# Side Chains at an Antibody Interface with a YbaB/EbfC Family Protein

The target is a YbaB/EbfC family nucleoid-associated protein from Pseudonocardiaceae, and the binder is an antibody Fv made of a VH and a VL domain.

Target sequence: MSSVDRTRVEALRQEYERQRDGLDELRRRMGELSVTAVSARREVSVTVGPQGTVTDLRFPTSAYRRLAPTELSTLLLRTIGEAREQVLDEAVEIMTPLLPPEFSLDPRELLSGRVSVGRFEPSEPLPPPVGTLDRAGGAGDA

Starting binder: VH: EVQLQQSGPELVKPGASVKISCKASGYTLILYAINWVKQSHGKNLEWIGLIIHLFGAARYNQKFKGKATLTVDKSSRTAYMELLSLTSEDSAVYYCARITIILPDKIVWGAGTTVTVSS VL: DIQMTQTTSSLSASLGDRVTISCRASQDIGYYLHWYQQKPDGTVNLLIFYAILLASGVPSRFSGSGSGTDYSLTISNLEQEDIATYFCQQRYTRAFTFGGGTKLEIK

A model of the two together, with the target as the first chain:
Amino acid sequence: MSSVDRTRVEALRQEYERQRDGLDELRRRMGELSVTAVSARREVSVTVGPQGTVTDLRFPTSAYRRLAPTELSTLLLRTIGEAREQVLDEAVEIMTPLLPPEFSLDPRELLSGRVSVGRFEPSEPLPPPVGTLDRAGGAGDA
Amino acid sequence: EVQLQQSGPELVKPGASVKISCKASGYTLILYAINWVKQSHGKNLEWIGLIIHLFGAARYNQKFKGKATLTVDKSSRTAYMELLSLTSEDSAVYYCARITIILPDKIVWGAGTTVTVSS
Amino acid sequence: DIQMTQTTSSLSASLGDRVTISCRASQDIGYYLHWYQQKPDGTVNLLIFYAILLASGVPSRFSGSGSGTDYSLTISNLEQEDIATYFCQQRYTRAFTFGGGTKLEIK
């Protein structure tokens, strides 16, 4: 094996070790994700964890009292959705500098697996039908 | 140590569809992709596509667009591949393989699922 | 799509031999080349990643070499357990592709 090949092997091994060390930090940061979304008039506050699980729900002011139960339910669902979208966006920001080229995410591929109110053009809330791009999207059918 | 459990053998009629599963033992926040690979006649390996478990985002080999659909059920930690409009050419062993996205050497293969399309 | 070619589809060799399995890509893949071993029972294991790095737990008699479009897997001091089919895979493009495989048998 030539001296050039030995130098090349050492460089690749060092790059792998840098990627491995970045994975440990990524694991830590992903596990610590917590996002709080607050409604416009501070009626509700929702906190979600790294899997989109609601971990806290608060009413920071008395403004919620002006809402009918149906209106409050709608606002809660919207606010939960906003918090979940923000957690995903933070996860993407953490991941992007650490991704190797073979797993780089095309923004369209990343967005194809999620539906969010207010981030997509709202005319089509779900991906296209099976047999093209979206049968990968059928994973989220619940 | 992670293990992948694939669903059992499938015997299906031409024109039908089949859905096979791949479930990882244990749960982790590490971002990974479930790859699907077709092996024809015990020889040729063909990459069908991958799905990134956390986002449900899928990427396909162009050859398998329209044939294969990849999904994930986050609650059960199970990845699925559905094969549509089956022909005898679809008779194969199908593998799932889990890759930790940042560490490409961290790959685990399932034992394979045999799909037989019989007339 | 990148085509991966393993021109030798099968090989016979004796115990203790040194064998080399070749893999050619249809374009430069920048060391994004991996080698897999598929045992006769169907079990698939990674041997080499990034063309040259030995995966954990793989015996040192396995080595990878090459660059650009031309890559090789070398098995020195062939052992009975090395009876398997060997596949290369590129992960350079967005559609990962495999070589056709090289079946290794021991005389």

Every structure and binding effect described here is computed, not measured in an experiment. Residues are numbered sequentially along each chain.

## CDR-H2, CDR-H3 and the light-chain loops

The first round makes two edits in VH: alanine 57 to valine in CDR-H2 and leucine 103 to phenylalanine in CDR-H3. Together they are predicted to destabilize the complex strongly, so the starting design remains the parent. There, VH Ala57 lies against target Glu109, and VH Leu103 sits among target Tyr16, Arg20 and Leu23. The variant yields no trustworthy modelled interface, so its new contacts are unknown. Both new side chains are larger, and crowding is a possible reason, but the round cannot say which edit matters.

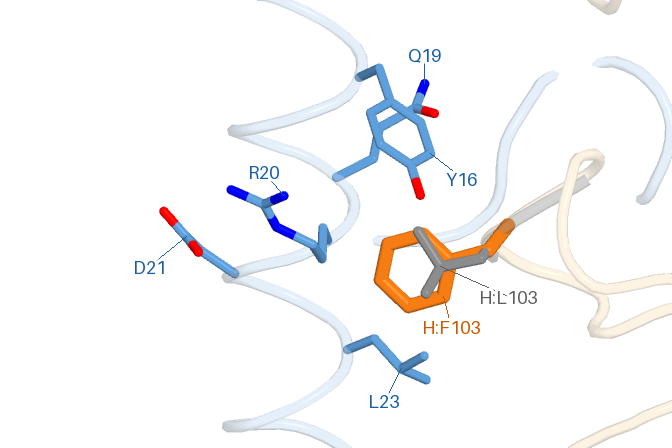
VH leucine 103 to phenylalanine, laid onto the parent's pose: old side chain gray, new one orange, and target Tyr16, Gln19, Arg20, Asp21 and Leu23 blue. Each close-up shows one of several predicted models, with close polar atoms joined by dashes; the text follows the consensus of the predictions, so the two can differ.

The next round combines VH isoleucine 30 to leucine in CDR-H1 with three VL edits: tyrosine 50 to phenylalanine and isoleucine 52 to methionine in CDR-L2, and arginine 91 to tyrosine in CDR-L3. The predicted effect is strongly negative, and the parent is kept. In the parent, VH Ile30 touches target Leu23 and Arg27, VL Ile52 rests on target Val9 and Leu12, and VL Arg91 forms a salt bridge with target Glu102. VL Tyr50 makes only slight contact. Again the model settles on no reliable pose. Tyrosine at VL 91 carries no charge to pair with Glu102, which may contribute, though the four edits cannot be separated.

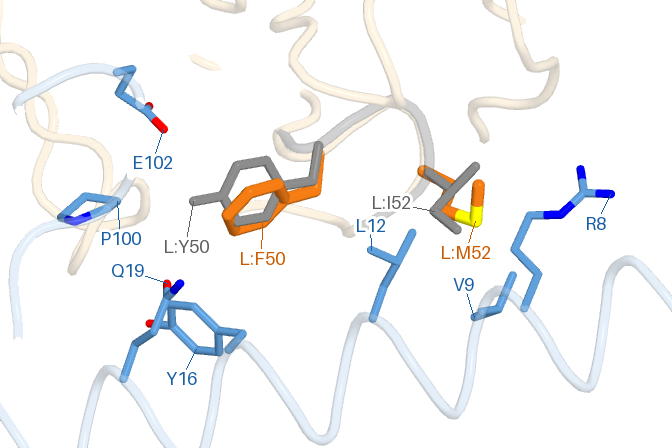
VL isoleucine 52 to methionine and tyrosine 50 to phenylalanine, laid onto the parent's pose, with target Arg8, Val9, Leu12, Tyr16, Gln19, Pro100 and Glu102.

## The heavy chain over the target's helices

Four VH edits come next: leucine 31 to phenylalanine in CDR-H1, leucine 54 to tyrosine and alanine 57 to isoleucine in CDR-H2, and isoleucine 102 to phenylalanine in CDR-H3. This set is predicted to stabilize the complex and becomes the parent. VH residue 31 previously met only target Met95; as phenylalanine it also reaches Leu23, Leu26, Arg27 and Met30. Tyr54 gains target Met30, Leu88 and Ala91 and hydrogen-bonds to the backbone of target Pro50. Ile57 adds target Leu105 to Glu109. Phe102 keeps target Leu23, Leu26 and Leu98, gives up Gln19, and gains Met95, Leu99 and Pro100. The likely reason is greater nonpolar contact with a largely nonpolar surface, but credit belongs to the set, not to any one edit.

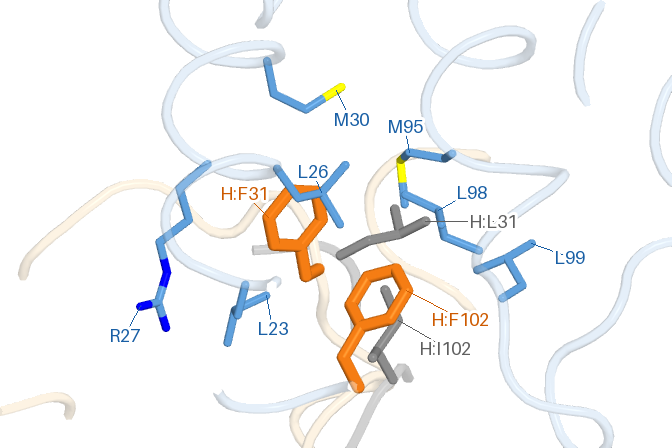
VH isoleucine 102 to phenylalanine and leucine 31 to phenylalanine, with target Leu23, Leu26, Arg27, Met30, Met95, Leu98 and Leu99.

One edit follows in CDR-H2: VH glycine 56 to methionine. Its predicted effect is positive, and it is carried forward. Yet Met56 itself makes no lasting contact with the target, where Gly56 had only grazed Val117. The changes lie elsewhere, as the modelled pose shifts: VH Leu50 and Ile52 now meet target Phe103, and VL Tyr31 hydrogen-bonds to target Arg8, while VH Tyr54 loses Leu88 and VL Tyr50 loses Leu12. The gain may be indirect; the contacts do not settle it.

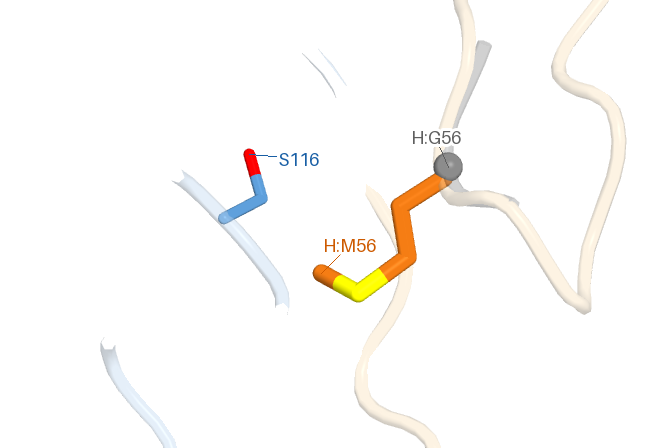
VH glycine 56 to methionine, with target Ser116.

## CDR-H3 and the light-chain flank

This round pairs VH leucine 103 to methionine in CDR-H3 with VL arginine 91 to leucine in CDR-L3. The pair is predicted to destabilize the complex by a wide margin, and the parent stands. VH Leu103 now touches target Tyr16, Gln19, Arg20 and Leu23, whereas VL Arg91 has only a marginal contact with target Glu102. No dependable pose emerges for the variant. Methionine is nonpolar too, so polarity cannot explain a loss at 103, and the contacts do not reveal which edit is responsible.

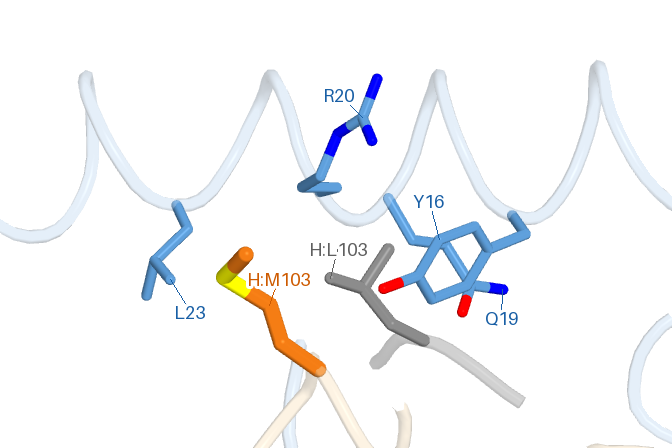
VH leucine 103 to methionine, with target Tyr16, Gln19, Arg20 and Leu23.

Four edits are then made at once: VH threonine 28 to tyrosine in CDR-H1, VH isoleucine 57 to arginine in CDR-H2, VL isoleucine 52 to glutamate in CDR-L2, and VL arginine 94 to asparagine in CDR-L3. The predicted effect is strongly negative, and the set is dropped. VL Glu52 does gain a salt bridge with target Arg8, keeping Val9 but losing Leu12. VL Arg94, however, had a salt bridge with target Glu109 and hydrogen bonds to Ser104, and Asn94 holds no stable contact. VH Arg57 loses Glu109 and only brushes Leu105, while VH Tyr28 changes little. Asparagine's lack of charge probably contributes, though the edits remain entangled.

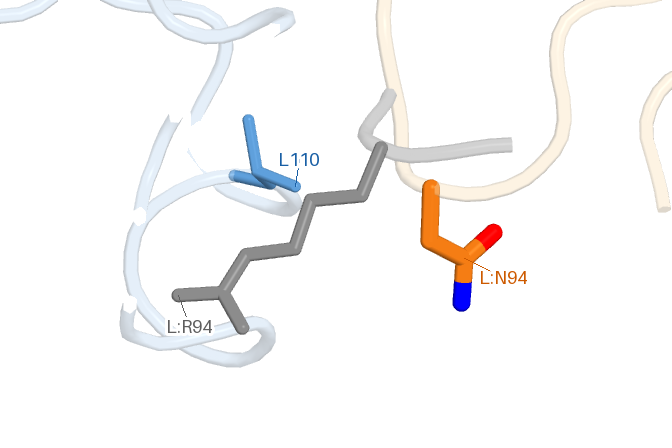
VL arginine 94 to asparagine, with the old binder laid onto the new pose and target Leu110 shown.

## The tip of CDR-H2

Here a single VH edit changes phenylalanine 55 to valine. It is predicted to destabilize the complex, and the parent is retained. Phe55 packs against target Leu88, Val92, Met95 and Leu105; Val55 makes only faint contact with Leu88, Val92 and Gly113. VH Tyr54 regains Leu88, but VH Leu50 and Ile52 both lose target Phe103. Valine is nonpolar but much smaller than phenylalanine, so it probably leaves this nonpolar patch poorly covered.

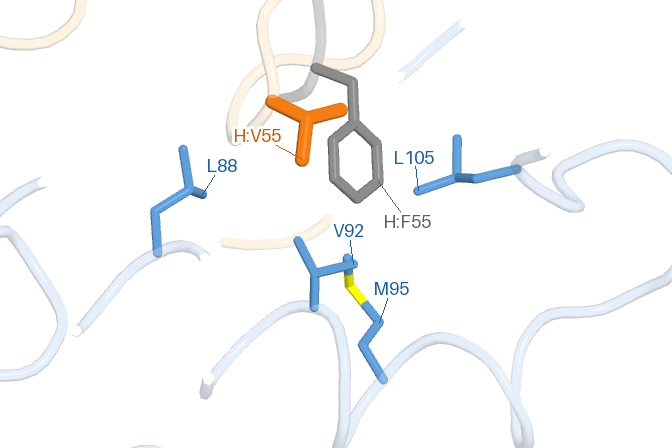
VH phenylalanine 55 to valine, with target Leu88, Val92, Met95 and Leu105.

The same loop is edited again, alongside CDR-H1: VH leucine 29 to phenylalanine, isoleucine 30 to glutamate, phenylalanine 55 to glutamine and methionine 56 to glycine. Together these edits have a strongly negative predicted effect, and the parent is unchanged. Phe29 gains target Arg27, but Glu30 finds no firm partner. Gln55 gives up the four nonpolar neighbors of Phe55 for weak contact with Leu110 and Val115. Gly56 reverses an edit that had helped on its own. A polar side chain in place of Phe55 is a plausible part of the loss, not a proven cause.

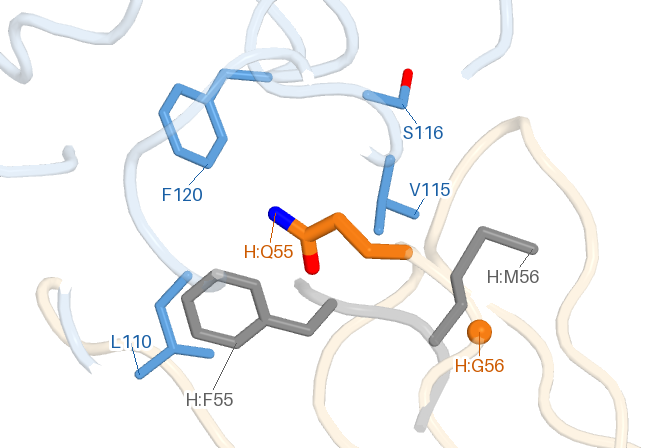
VH phenylalanine 55 to glutamine and methionine 56 to glycine, with the old binder laid onto the new pose and target Leu110, Val115, Ser116 and Phe120.

## Around target Phe103

In CDR-H1, VH alanine 33 becomes leucine. This lone edit is predicted to destabilize the complex severely, leaving the parent in place. Both side chains touch target Phe103, so the local contact survives. Around it, VH Phe31 loses Met95, VH Ile52 loses Phe103, and VH Arg59 loses its hydrogen bond to the backbone of Glu102. Leucine's extra bulk probably disturbs its surroundings.

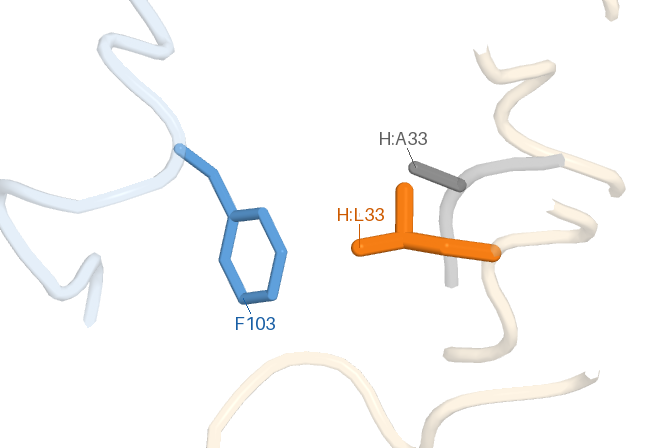
VH alanine 33 to leucine, with target Phe103.

Four VH edits form the next round: threonine 28 to serine and leucine 29 to arginine in CDR-H1, leucine 50 to serine in CDR-H2, and aspartate 105 to alanine in CDR-H3. The predicted effect is strongly negative, and none is kept. In the parent, Leu50 packs on target Phe103 and Asp105 hydrogen-bonds to target Tyr16, whereas Thr28 and Leu29 contribute little. The variant has no credible modelled interface. Alanine's side chain cannot replace the hydrogen bond of Asp105, and serine is smaller and more polar than leucine; either could matter.

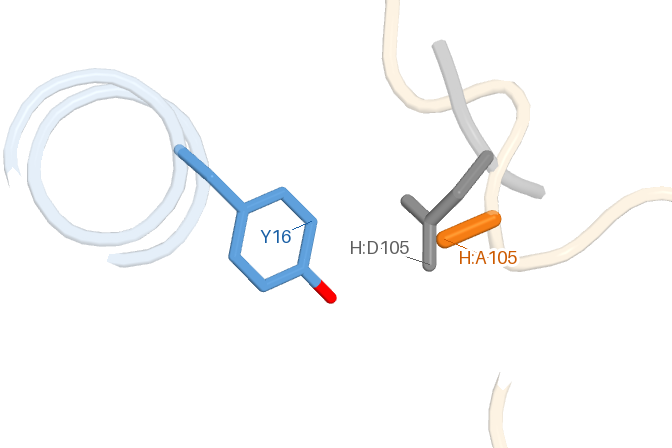
VH aspartate 105 to alanine, with target Tyr16.

In CDR-H3, VH isoleucine 99 changes to proline. The edit is predicted to destabilize the complex, so the parent persists. Ile99 packs on target Phe103, while Pro99 has no enduring contact. VH Ile52 also loses Phe103, and VL Ile52 loses Leu12, despite new contacts from VH Tyr54 and from VL Tyr31 and Tyr32. The lost nonpolar contact at Phe103 is a likely reason.

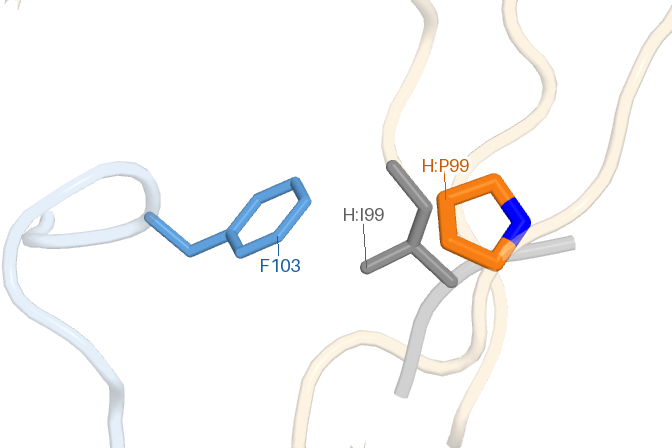
VH isoleucine 99 to proline, with target Phe103.

## CDR-H1 and target Glu102

Two edits now join: VH isoleucine 30 to tyrosine in CDR-H1 and VL tyrosine 32 to arginine in CDR-L1. The pair is predicted to stabilize the complex and becomes the parent. VH Ile30 had no settled contact; Tyr30 packs against target Arg27, Met30, Gly31, Pro50 and Gln51. VL Tyr32 only skimmed target Pro101 and Glu102, while Arg32 forms a salt bridge with Glu102. Wider aromatic contact and opposite charges plausibly both help, but their shares are unknown.

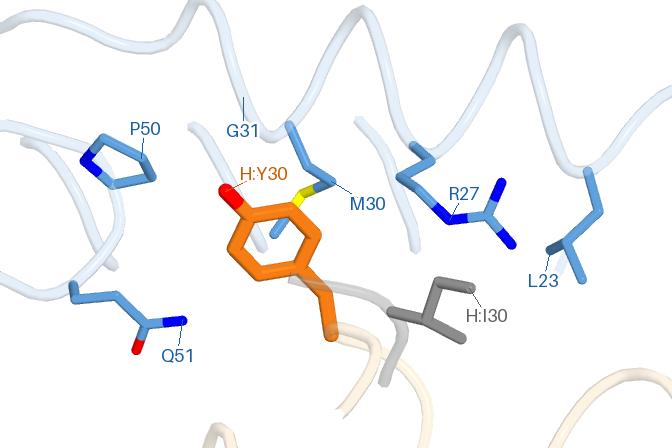
VH isoleucine 30 to tyrosine, with target Leu23, Arg27, Met30, Gly31, Pro50 and Gln51.

A single CDR-L3 edit turns VL arginine 94 into lysine. Its predicted effect is neutral, and the parent is kept. Lys94 still packs on target Glu102 and hydrogen-bonds to the backbone of Ser104, but the salt bridges of Arg94 with Asp106 and Glu109 disappear. Retained positive charge may soften that loss; the contacts alone would suggest a worse result.

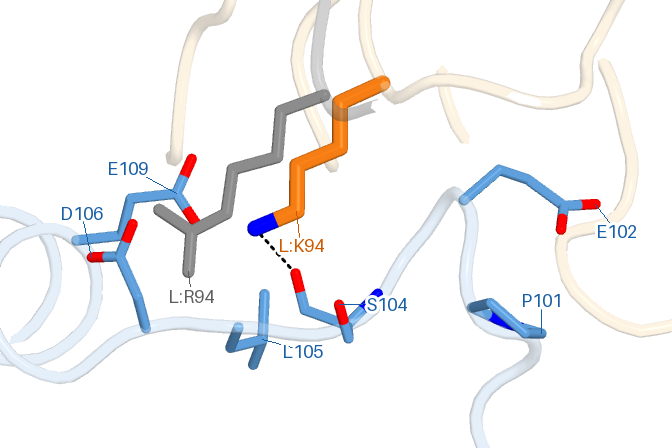
VL arginine 94 to lysine, with target Pro101, Glu102, Ser104, Leu105, Asp106 and Glu109.

## The CDR-H3 tip

Finally, VH phenylalanine 102 changes to asparagine. This edit is predicted to destabilize the complex, and it is not adopted. Phe102 packs on target Leu23, Leu26, Met95, Leu98, Leu99 and Pro100. Asn102 keeps only Leu98, adding a hydrogen bond to its backbone. Small and polar, asparagine is probably a poor substitute in this nonpolar pocket.

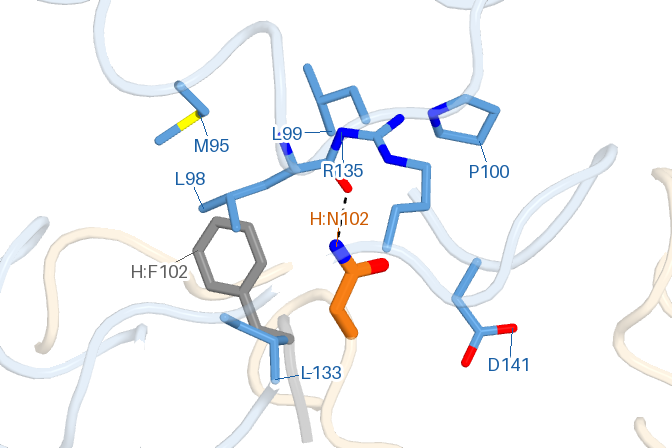
VH phenylalanine 102 to asparagine, with target Met95, Leu98, Leu99, Pro100, Leu133, Arg135 and Asp141.

The best design overall is therefore the one with VH Tyr30 and VL Arg32 added to the earlier VH edits Phe31, Tyr54, Met56, Ile57 and Phe102. It is predicted to bind far better than the starting design, through a confidently modelled interface.

Final binder: VH: EVQLQQSGPELVKPGASVKISCKASGYTLYFYAINWVKQSHGKNLEWIGLIIHYFMIARYNQKFKGKATLTVDKSSRTAYMELLSLTSEDSAVYYCARITIFLPDKIVWGAGTTVTVSS VL: DIQMTQTTSSLSASLGDRVTISCRASQDIGYRLHWYQQKPDGTVNLLIFYAILLASGVPSRFSGSGSGTDYSLTISNLEQEDIATYFCQQRYTRAFTFGGGTKLEIK

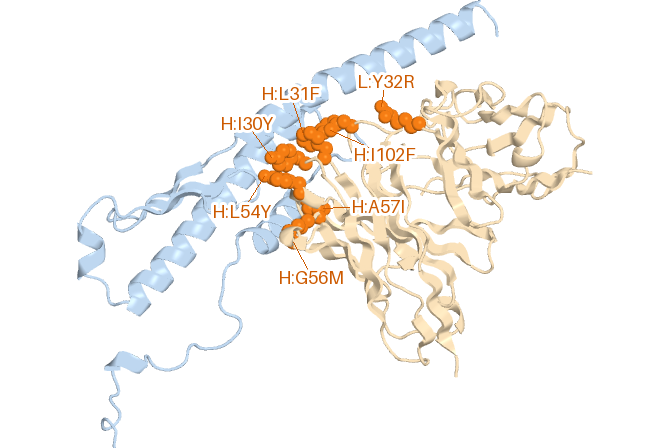
The whole final complex, target pale blue and binder pale orange, with side chains that differ from the start as orange spheres.

## What this target wants from a binder

The predictions favor a broad nonpolar heavy-chain surface with charged and polar contacts at its edges. VH 55 and 102 are the clearest anchors: both call for a large aromatic side chain over the target's helices, since valine at 55 and asparagine at 102 are each unfavorable alone. Aromatic residues at VH 30, 31 and 54 also suit this surface, though they were tested only in combinations.

Around target Phe103, the predictions favor small alanine at VH 33 and nonpolar isoleucine at VH 99; leucine at 33 and proline at 99 are best avoided. Leucine at VH 103 and aspartate at VH 105 are sensible to keep, but their replacements failed only in company. VH 57 is similarly unresolved: isoleucine belongs to a favorable set, valine and arginine to unfavorable ones. Methionine at VH 56 helps by itself, without a clear contact to explain why.

On the light chain, positive charge suits the acidic side chains of target Glu102, Asp106 and Glu109. Arginine and lysine are about equal at VL 94, while asparagine appears only in an unfavorable set. Arginine at VL 32 is promising, and isoleucine at VL 52 is a prudent choice, though neither has been isolated.